# Fitting a nanobody to the helices and strands of gp17

A surface that mixes oily and polar groups sets a binder two tasks: covering the nonpolar patches, and replacing the hydrogen bonds that polar groups lose when water is displaced. Our target, the tail completion protein gp17 from Hymenobacter, presents such a surface. Every structure here is computed, and every effect on binding comes from a model's assessment of the interface rather than from measurement.

Target sequence: MEPGQLIFARLSQAPSVGGLLQHVRDGQPEVKIYPVQAPEETPRPYLVYQLISRVPDGSALCELDDVVRVQVSMFADTYAEICTLANALRRQLHRYETAGAALELANEFDHPKTAGALCFFRSQDYRVELAPD

Starting nanobody sequence: EVQLAESGGGLVEPGGSLRLSCAASGRISSIDSIGWGRQAPGKQRELVATITSDGGIEYVDSVKGRFTISRDNAKNTVYLQMNSLKPEDTAVYYCNAKRIVGGIIARQSWGQGTQVTVSS

Folding the sequences together gives this model.
């Protein structure tokens, strides 16, 4: 199971997250949630998700679950939009469980605006425990 | 391709009720979620209710407790029961279907919409 795809499916189908991120690209309506990097000229707000670590437990026991960190980043024109998205993400992902995975918010932080920064940028790190195959 | 046809809109007094219907046709086996959005004049379109293929149901806060989404799989039809309607619910209501492609793209189809007007 790809933990990013699990997060993508959960968020893109939620009205409180996917409903805020509606977009039309090349005549096709889609949701502005992207792996790793958004396409150029994507209007804000949008989300990016990215695997930041996966620690395979290759011990001889073979009984341990993978521990994965996936970062979900929010880009928006206003801080109020960031707060709205961050609350919605937490509601959808924190302590979310499926048969194959369990998610927990592990960290959240604002990125400082640097000179020339055009938007607000916040990240949430989710620890994802995956059931072994 | 999925085609979506809405019906059931109309004029209703505050506190009244309406039931919207959305008939889905075409490649309906590929739908991962179906739901309802709305667009008030001068505002952006927002999703308000969604039902996933595994039966998960979600609403935005502004309609929780007043709106109920349901589906009839035999008729490939999704309903939105709207109770306790308020003037701020006035909008064109659209049926929405999402397909997740390759696990990383959420493609959407929208219907043509049905007008709901809540006024005294």
């Amino acid at each position: 199971m790809e933990p990013g795809q699990l997060i993508f499916a959960r968020l893109s189908q939620a009205p409180s997250v996917g409903g805020l991120l509606q977009h039309v690209r090349d005549g096709q309506p889609e949701v502005k949630i992207y792996p790793v990097q958004a396409p150029e000229e994507t209007p804000r707000p949008y989300l990016v998700y990215q695997l930041i670590s996966r620690v395979p437990d290759g011990s001889a026991l073979c009984e341990l679950d993978d521990v994965v960190r996936v970062q979900v980043s929010m880009f928006a024109d206003t801080y109020a939009e960031i707060c709205t998205l961050a609350n919605a993400l937490r509601r959808q992902l924190h302590r979310y469980e499926t048969a194959g995975a369990a998610l927990e918010l592990a960290n959240e932080f604002d990125h400082p605006k640097t000179a020339g920064a055009l938007c607000f940028f916040r990240s949430q790190d989710y620890r994802v425990e995956l059931a072994p195959d | 391709e999925v085609q979506l046809a809405e019906s059931g809109g109309g004029l209703v007094e505050p506190g009244g009720s309406l039931r919207l219907s959305c008939a889905a046709s075409g490649r309906i086996s590929s739908i991962d979620s179906i739901g309802w959005g709305r667009q008030a004049p001068g505002k952006q379109r927002e999703l308000v209710a969604t039902i996933t293929s595994d039966g998960g149901i979600e609403y935005v806060d502004s309609v929780k407790g007043r709106f109920t989404i349901s589906r009839d799989n035999a008729k490939n039809t999704v309903y939105l029961q709207m109770n306790s309607l308020k003037p701020e619910d006035t909008a064109v209501y659209y049926c929405n279907a999402k397909r997740i492609v390759g696990g990383i793209i959420a493609r959407q189809s929208w219907g043509q919409g049905t007008q709901v007007t809540v006024s005294s």

Residues are numbered sequentially along each chain, without antibody-specific numbering. In the starting model, the nanobody's CDR1, CDR2 and nearby framework meet a helical region around target Q13 and P15. CDR3 runs from target Q5, F8 and A9 to the strand containing P29, E30 and V31. Every substitution is in the nanobody, and each mutant is compared with the baseline, the best design up to that point.

## D32→E and I104→L

My guess from the model is that D32→E with I104→L weakens binding. In the baseline, D32 of CDR1 only grazes target Q13, while I104 of CDR3 brushes target Q5, F8, I33, P35 and Y49. One substitution lengthens an acid and the other moves a branch point. The mutant has no reliable pose, and these light contacts do not explain the loss. Neither change is kept.

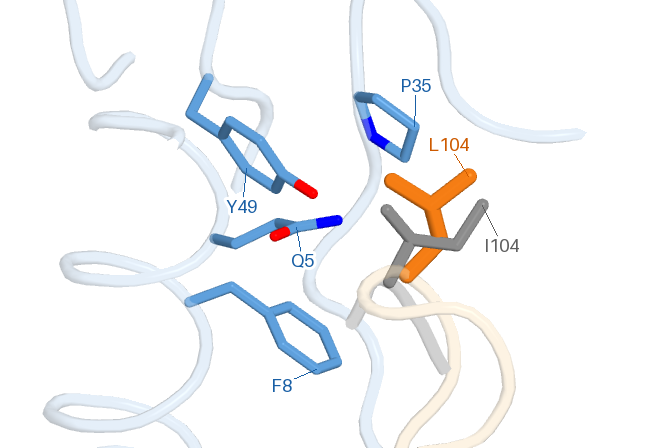
I104→L beside target Q5, F8, P35 and Y49, with the old side chain gray, the new one orange and target residues blue. Here and below, any dashes link polar atoms that lie close in one sampled model; the text goes by what most predictions agree on, which may be fewer bonds.

## R107→Y

Owing to R107→Y, the complex is predicted to weaken. R107 in CDR3 forms a salt bridge with target E30, which a neutral tyrosine cannot reproduce. That may contribute, though the mutant cannot be placed well enough to tell. Arginine stays.

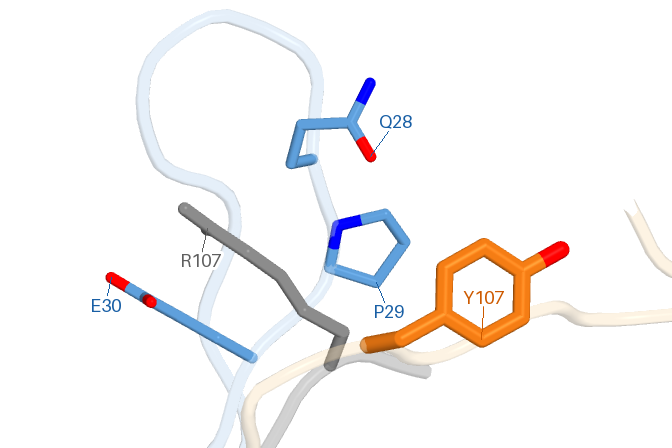
R107→Y laid onto the baseline pose near target Q28, P29 and E30.

## S33→I and I105→H

What S33→I with I105→H does to predicted binding is reduce it. The small, polar S33 of CDR1 rests against target Q13, and I105 of CDR3 lightly touches target F8 and E30. Isoleucine could crowd the glutamine, or histidine could disturb the loop, but the mutant's placement is too uncertain to decide. Both are dropped.

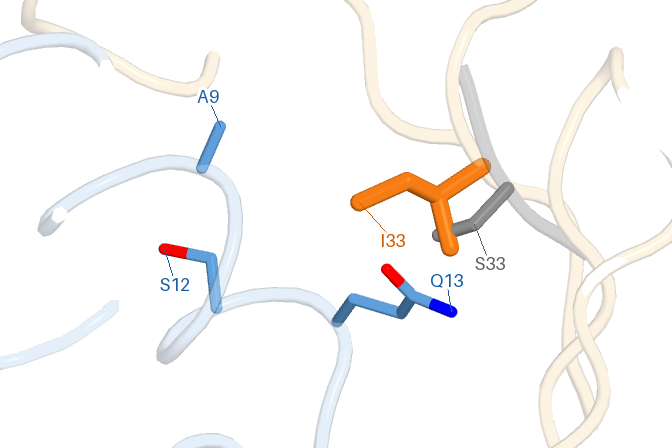
S33→I beside target A9, S12 and Q13.

## K98→S and G103→W

For K98→S with G103→W, the computed consequence is a loss of binding. Both lie in CDR3, where K98 leans on target S12 and G103 skims target Q5, F8 and Y49. Tryptophan demands much more room than glycine and restricts the backbone, a plausible difficulty here. With no dependable pose and the lysine also changed, the cause remains open. The pair is discarded.

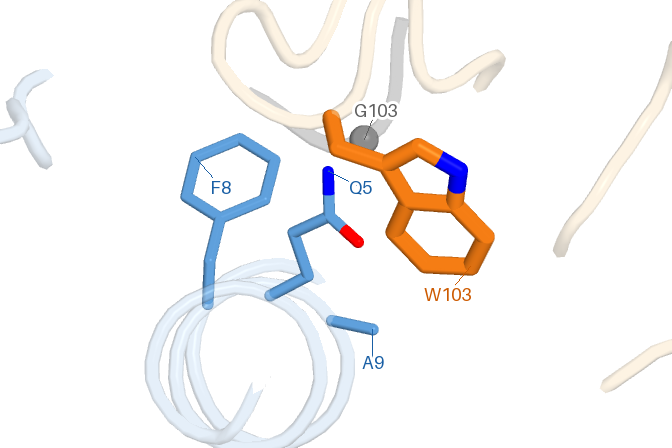
G103→W beside target Q5, F8 and A9.

## G102→E

I expect from the model that G102→E leaves binding about unchanged. G102 in CDR3 hydrogen-bonds to target Q5 through its backbone, which in principle another residue could also do. The mutant's pose is uncertain, however, so we cannot say that the bond survives. Glycine is retained.

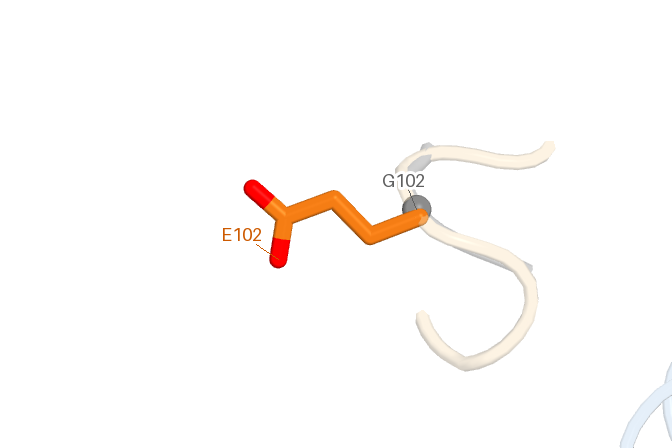
G102→E, with no target residue close enough to be drawn.

## A106→M and Q108→I

With A106→M and Q108→I, the modelled complex weakens. These CDR3 positions fasten the loop to the target strand. A106 pairs backbones with target V31 and nestles against F8 and V31. Q108 pairs backbones with target P29, lies along P29 to V31, and hydrogen-bonds to Q22 and the E30 backbone.

Methionine may overfill the alanine's space, and isoleucine has no side-chain hydrogen-bonding group. No trustworthy pose emerges to separate these effects, and neither substitution is kept.

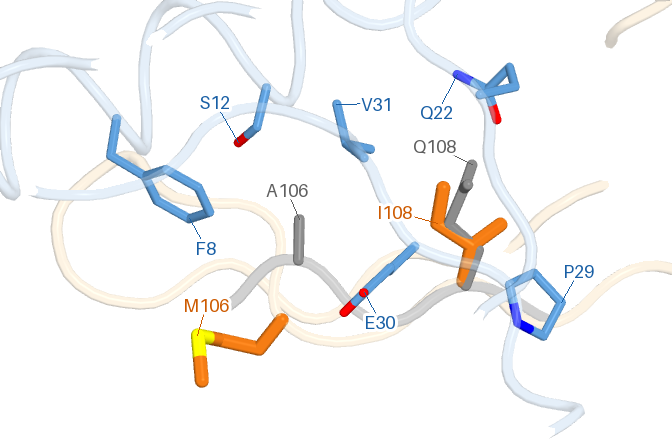
A106→M and Q108→I laid onto the baseline pose near target F8, S12, Q22 and P29 to V31.

## E58→D

The predicted effect of E58→D is to improve binding. In CDR2, E58 forms a salt bridge with target R10, rests on P15 and hydrogen-bonds to Q92. Aspartate, one methylene shorter, gives up the salt bridge but keeps the other interactions. It also settles against target A14 and S16, hydrogen-bonding to the serine's side chain and backbone.

Elsewhere, nanobody S33 and T50 gain hydrogen bonds to target Q13. Against this, V60, A106 and Q108 lose some packing, and nanobody K64 approaches the similarly charged target R91. The shorter acid apparently lets CDR2 sit better against the helical region, even at the cost of an ion pair. D58 enters the baseline.

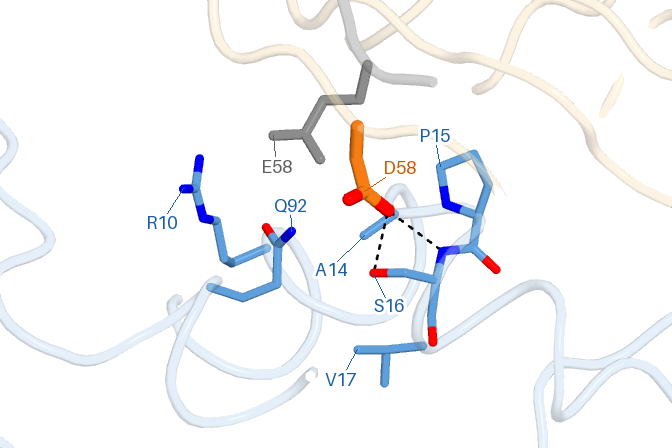
E58→D among target R10, A14, P15, S16 and Q92.

## I104→Y

For I104→Y, the computed consequence is essentially no difference in binding. I104 now makes only glancing contact with target F8 and Y49, whereas the larger tyrosine lies against target Q5 and Y49. The ring fits, but added contact need not bring a net gain. Isoleucine remains.

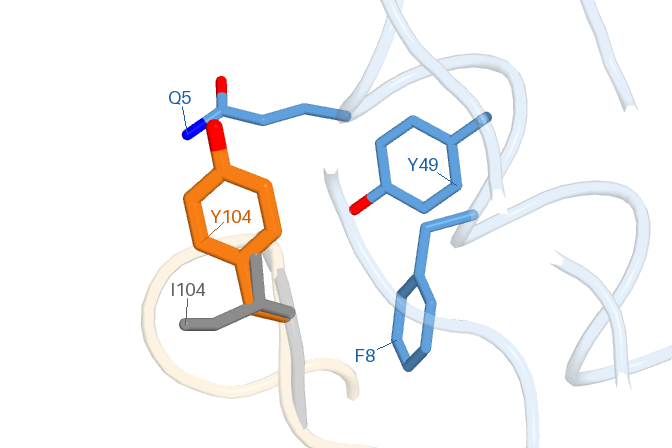
I104→Y beside target Q5, F8 and Y49.

## Q108→I

My reading of the prediction is that Q108→I alone greatly weakens binding. In this baseline, Q108 hydrogen-bonds to target Q22. Isoleucine removes the amide, and the mutant has no credible pose. The strand contact may depend on that polar link in this particular background, so glutamine stays.

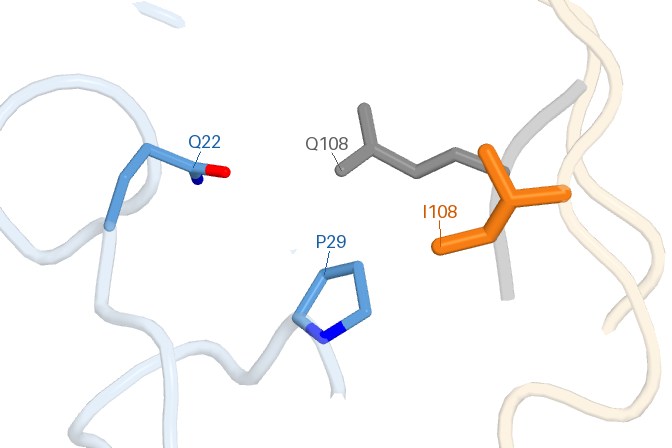
Q108→I laid onto the baseline pose near target Q22 and P29.

## D32→N and I100→F

Owing to D32→N with I100→F, the complex is expected to strengthen. N32 removes a negative charge while grazing target Q13, just as D32 does. F100 in CDR3 covers the same target residues as I100, namely F8, A9 and Q13, but with a broad aromatic face.

Nanobody T50, V60 and K98 gain packing on target Q13, P15 and S12, respectively. S33 loses its backbone hydrogen bond to target Q13, and D58 loses its contact with target A14 and its bond to the S16 backbone. A better-fitting ring or the lost charge could account for the gain, and neither is tested alone. Both are carried forward.

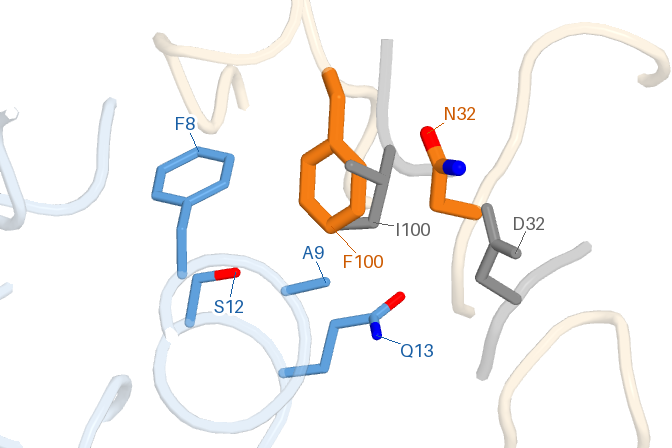
I100→F and D32→N near target F8, A9, S12 and Q13.

## F100→L and R107→L

What F100→L with R107→L does to modelled binding is reduce it sharply. Leucine replaces both the ring over target F8, A9 and Q13 and the arginine that now rests on target Q28. Each position loses reach, and the second also loses its charge. The mutant cannot be docked with confidence, so the damage cannot be apportioned. The baseline stands.

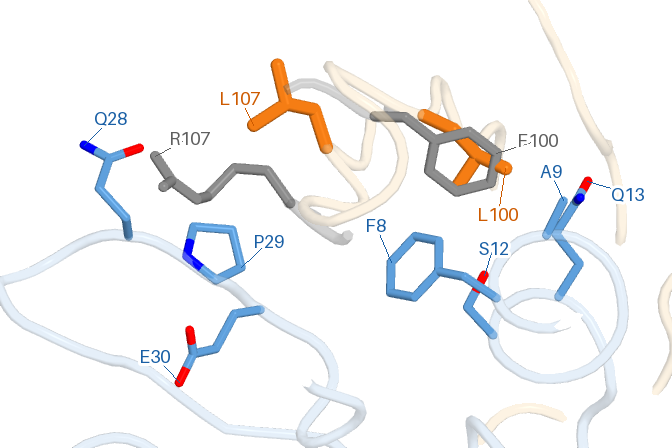
F100→L and R107→L near target F8, A9, S12, Q13 and Q28 to E30.

## R107→Y in the N32, D58, F100 background

For R107→Y in this background, the predicted consequence is a large loss of binding, and again no reliable pose results. Here R107 contacts target Q28 without a salt bridge to E30, so breaking that bridge cannot be the whole explanation. Arginine's flexible length, or its charge near an acidic residue, may suit this edge of the site. It is retained.

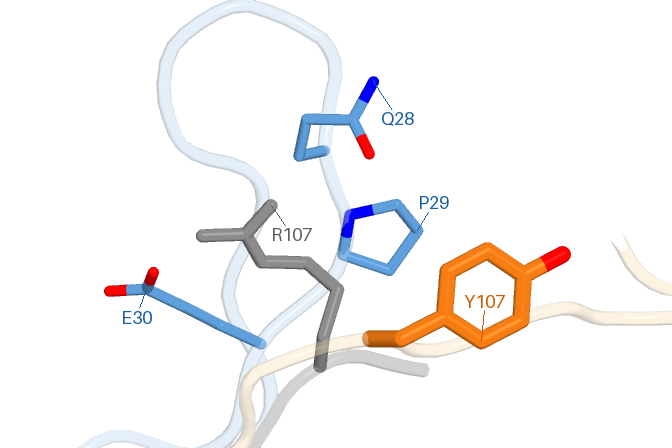
R107→Y laid onto the current baseline pose near target Q28, P29 and E30.

## N32→L and G103→H

Going by the model, N32→L with G103→H greatly weakens binding. N32 sits at the fringe of target Q13, and G103 passes close to target Q5, F8 and Y49. The mutant's placement is uncertain. As with tryptophan earlier, a ring at 103 may crowd the target or strain the loop, but both mutants carry another substitution. Neither change is adopted.

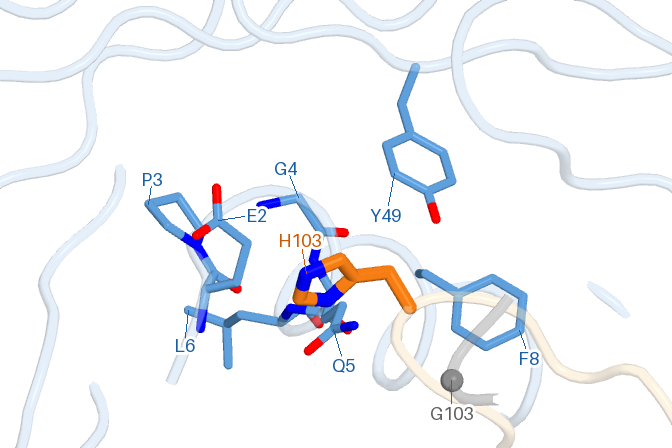
G103→H laid onto the baseline pose near target Q5, F8 and Y49 and the N-terminal residues.

## I104→Y and Q108→I

With I104→Y and Q108→I together, the computed complex strengthens. Y104 keeps the contact that I104 now has with target P35 and adds Q5. I108 gives up the hydrogen bond to target Q22, but preserves the backbone pairing with P29 and extends its packing from P29 and V31 to E30. Nanobody K98 loses contact with target Q13.

Earlier, Y104 alone made little difference and I108 alone was strongly disfavored. Perhaps a loop steadied by F100 or Y104 can exploit isoleucine's strand-favoring shape without needing the amide. Since the background has also changed, this does not establish that the two substitutions cooperate. Both join the baseline.

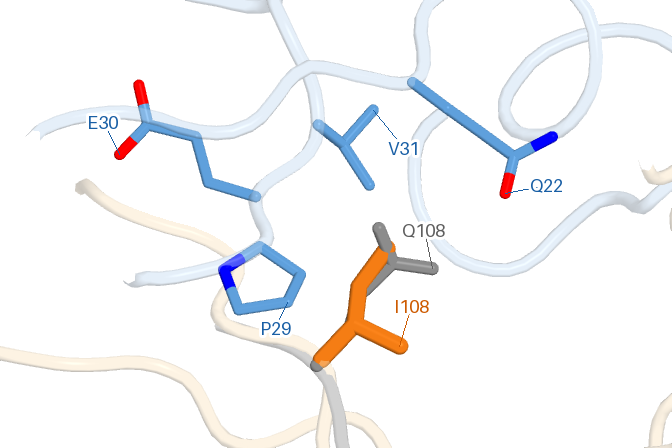
Q108→I beside target Q22, P29, E30 and V31.

## T50→L and F100→W

The modelled effect of T50→L with F100→W is a steep reduction in binding. T50 in CDR2 hydrogen-bonds to the target Q13 backbone and fits against Q13 and P15. L50 lacks the hydroxyl and scarcely reaches Q13. W100 keeps the phenylalanine's contacts and adds target S12, while nanobody I105 and I108 gain packing on target Y34 and Q22.

Meanwhile, nanobody T52 loses target Q13, and D58 loses both P15 and its bond to Q92. The extra CDR3 contact seems not to compensate for a loosened CDR2, although either larger side chain could cause the shift. Both are rejected.

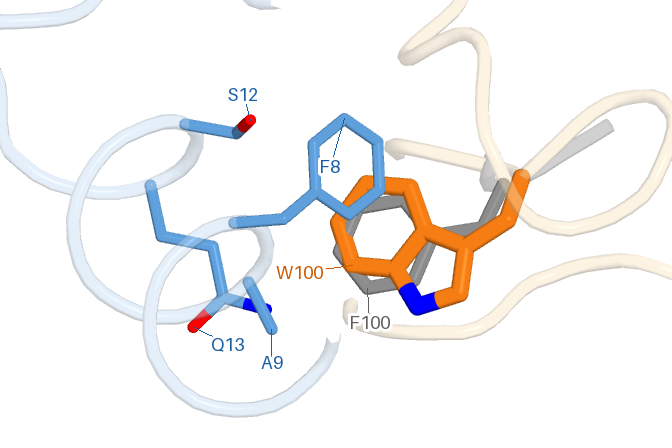
F100→W beside target F8, A9, S12 and Q13.

## K98→I

For K98→I, the predicted consequence is a gain in binding. K98 lies against target S12 and V31 without a salt bridge, whereas I98 packs against target Q13. Nanobody S33 gains a hydrogen bond to that glutamine, and framework L47 reaches target G18. Replacing a partly covered charge with a compact hydrocarbon probably lowers the cost of excluding water. I98 is kept.

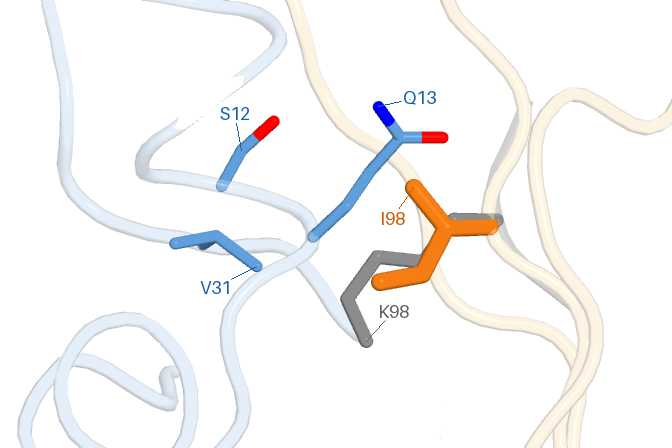
K98→I near target S12, Q13 and V31.

## I108→L

I expect from the model that I108→L leaves binding much as it is. Leucine preserves the backbone bond with target P29 and the packing along P29, E30 and V31, while nanobody L47 loses contact with target G18. In this background, either branching pattern appears to suit the strand. Isoleucine stays.

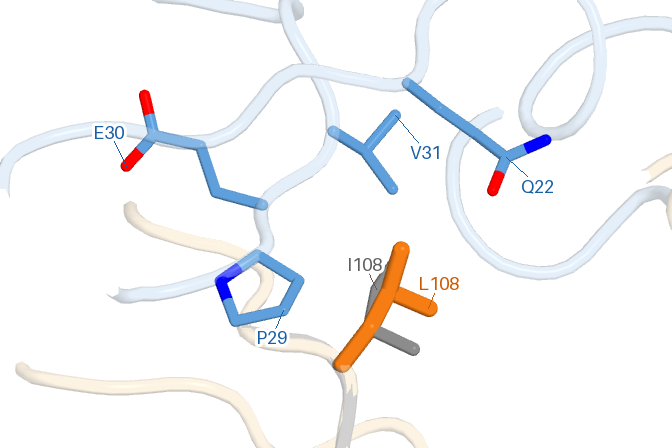
I108→L beside target Q22, P29, E30 and V31.

## What gp17 asks of a binder

The best design combines D32→N, E58→D, K98→I, I100→F, I104→Y and Q108→I. It has a confidently modelled interface and is predicted to bind far better than the starting nanobody.

Final nanobody sequence: EVQLAESGGGLVEPGGSLRLSCAASGRISSINSIGWGRQAPGKQRELVATITSDGGIDYVDSVKGRFTISRDNAKNTVYLQMNSLKPEDTAVYYCNAIRFVGGYIARISWGQGTQVTVSS

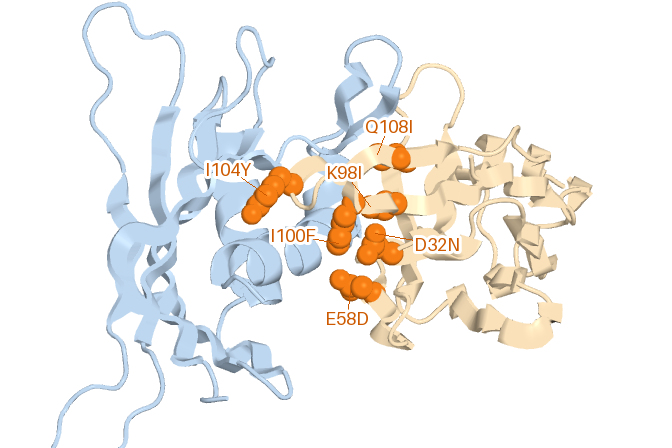
The final complex, with the target pale blue, the nanobody pale orange and side chains that differ from the start as orange spheres.

On the helical region, the predictions favor small polar side chains alongside hydrophobic cover. Nanobody S33 and T52 meet target Q13, while T50, L47 and V60 surround target P15. The clearest individual gains come from a short acid at 58, bonded to target Q92, and isoleucine at 98, against Q13. Phenylalanine at 100 covers target F8 and A9, though it shares its credit with neutral N32. Framework D61 pairs with target R91.

Along the target strand, the predictions favor keeping the backbone pairing of nanobody A106 with V31 and of position 108 with P29. Arginine at 107 lies beside target Q28 and pairs with E30 in the final model. Isoleucine or leucine serves at 108, but isoleucine is favored only in the later background, with Y104 against target P35.

The predictions argue against tyrosine at 107 and, less directly because those substitutions come in pairs, against added bulk at 33, 50, 103 and 106 or tryptophan at 100. They favor a close fit to both helix and strand, with each substitution judged in the background that will carry it.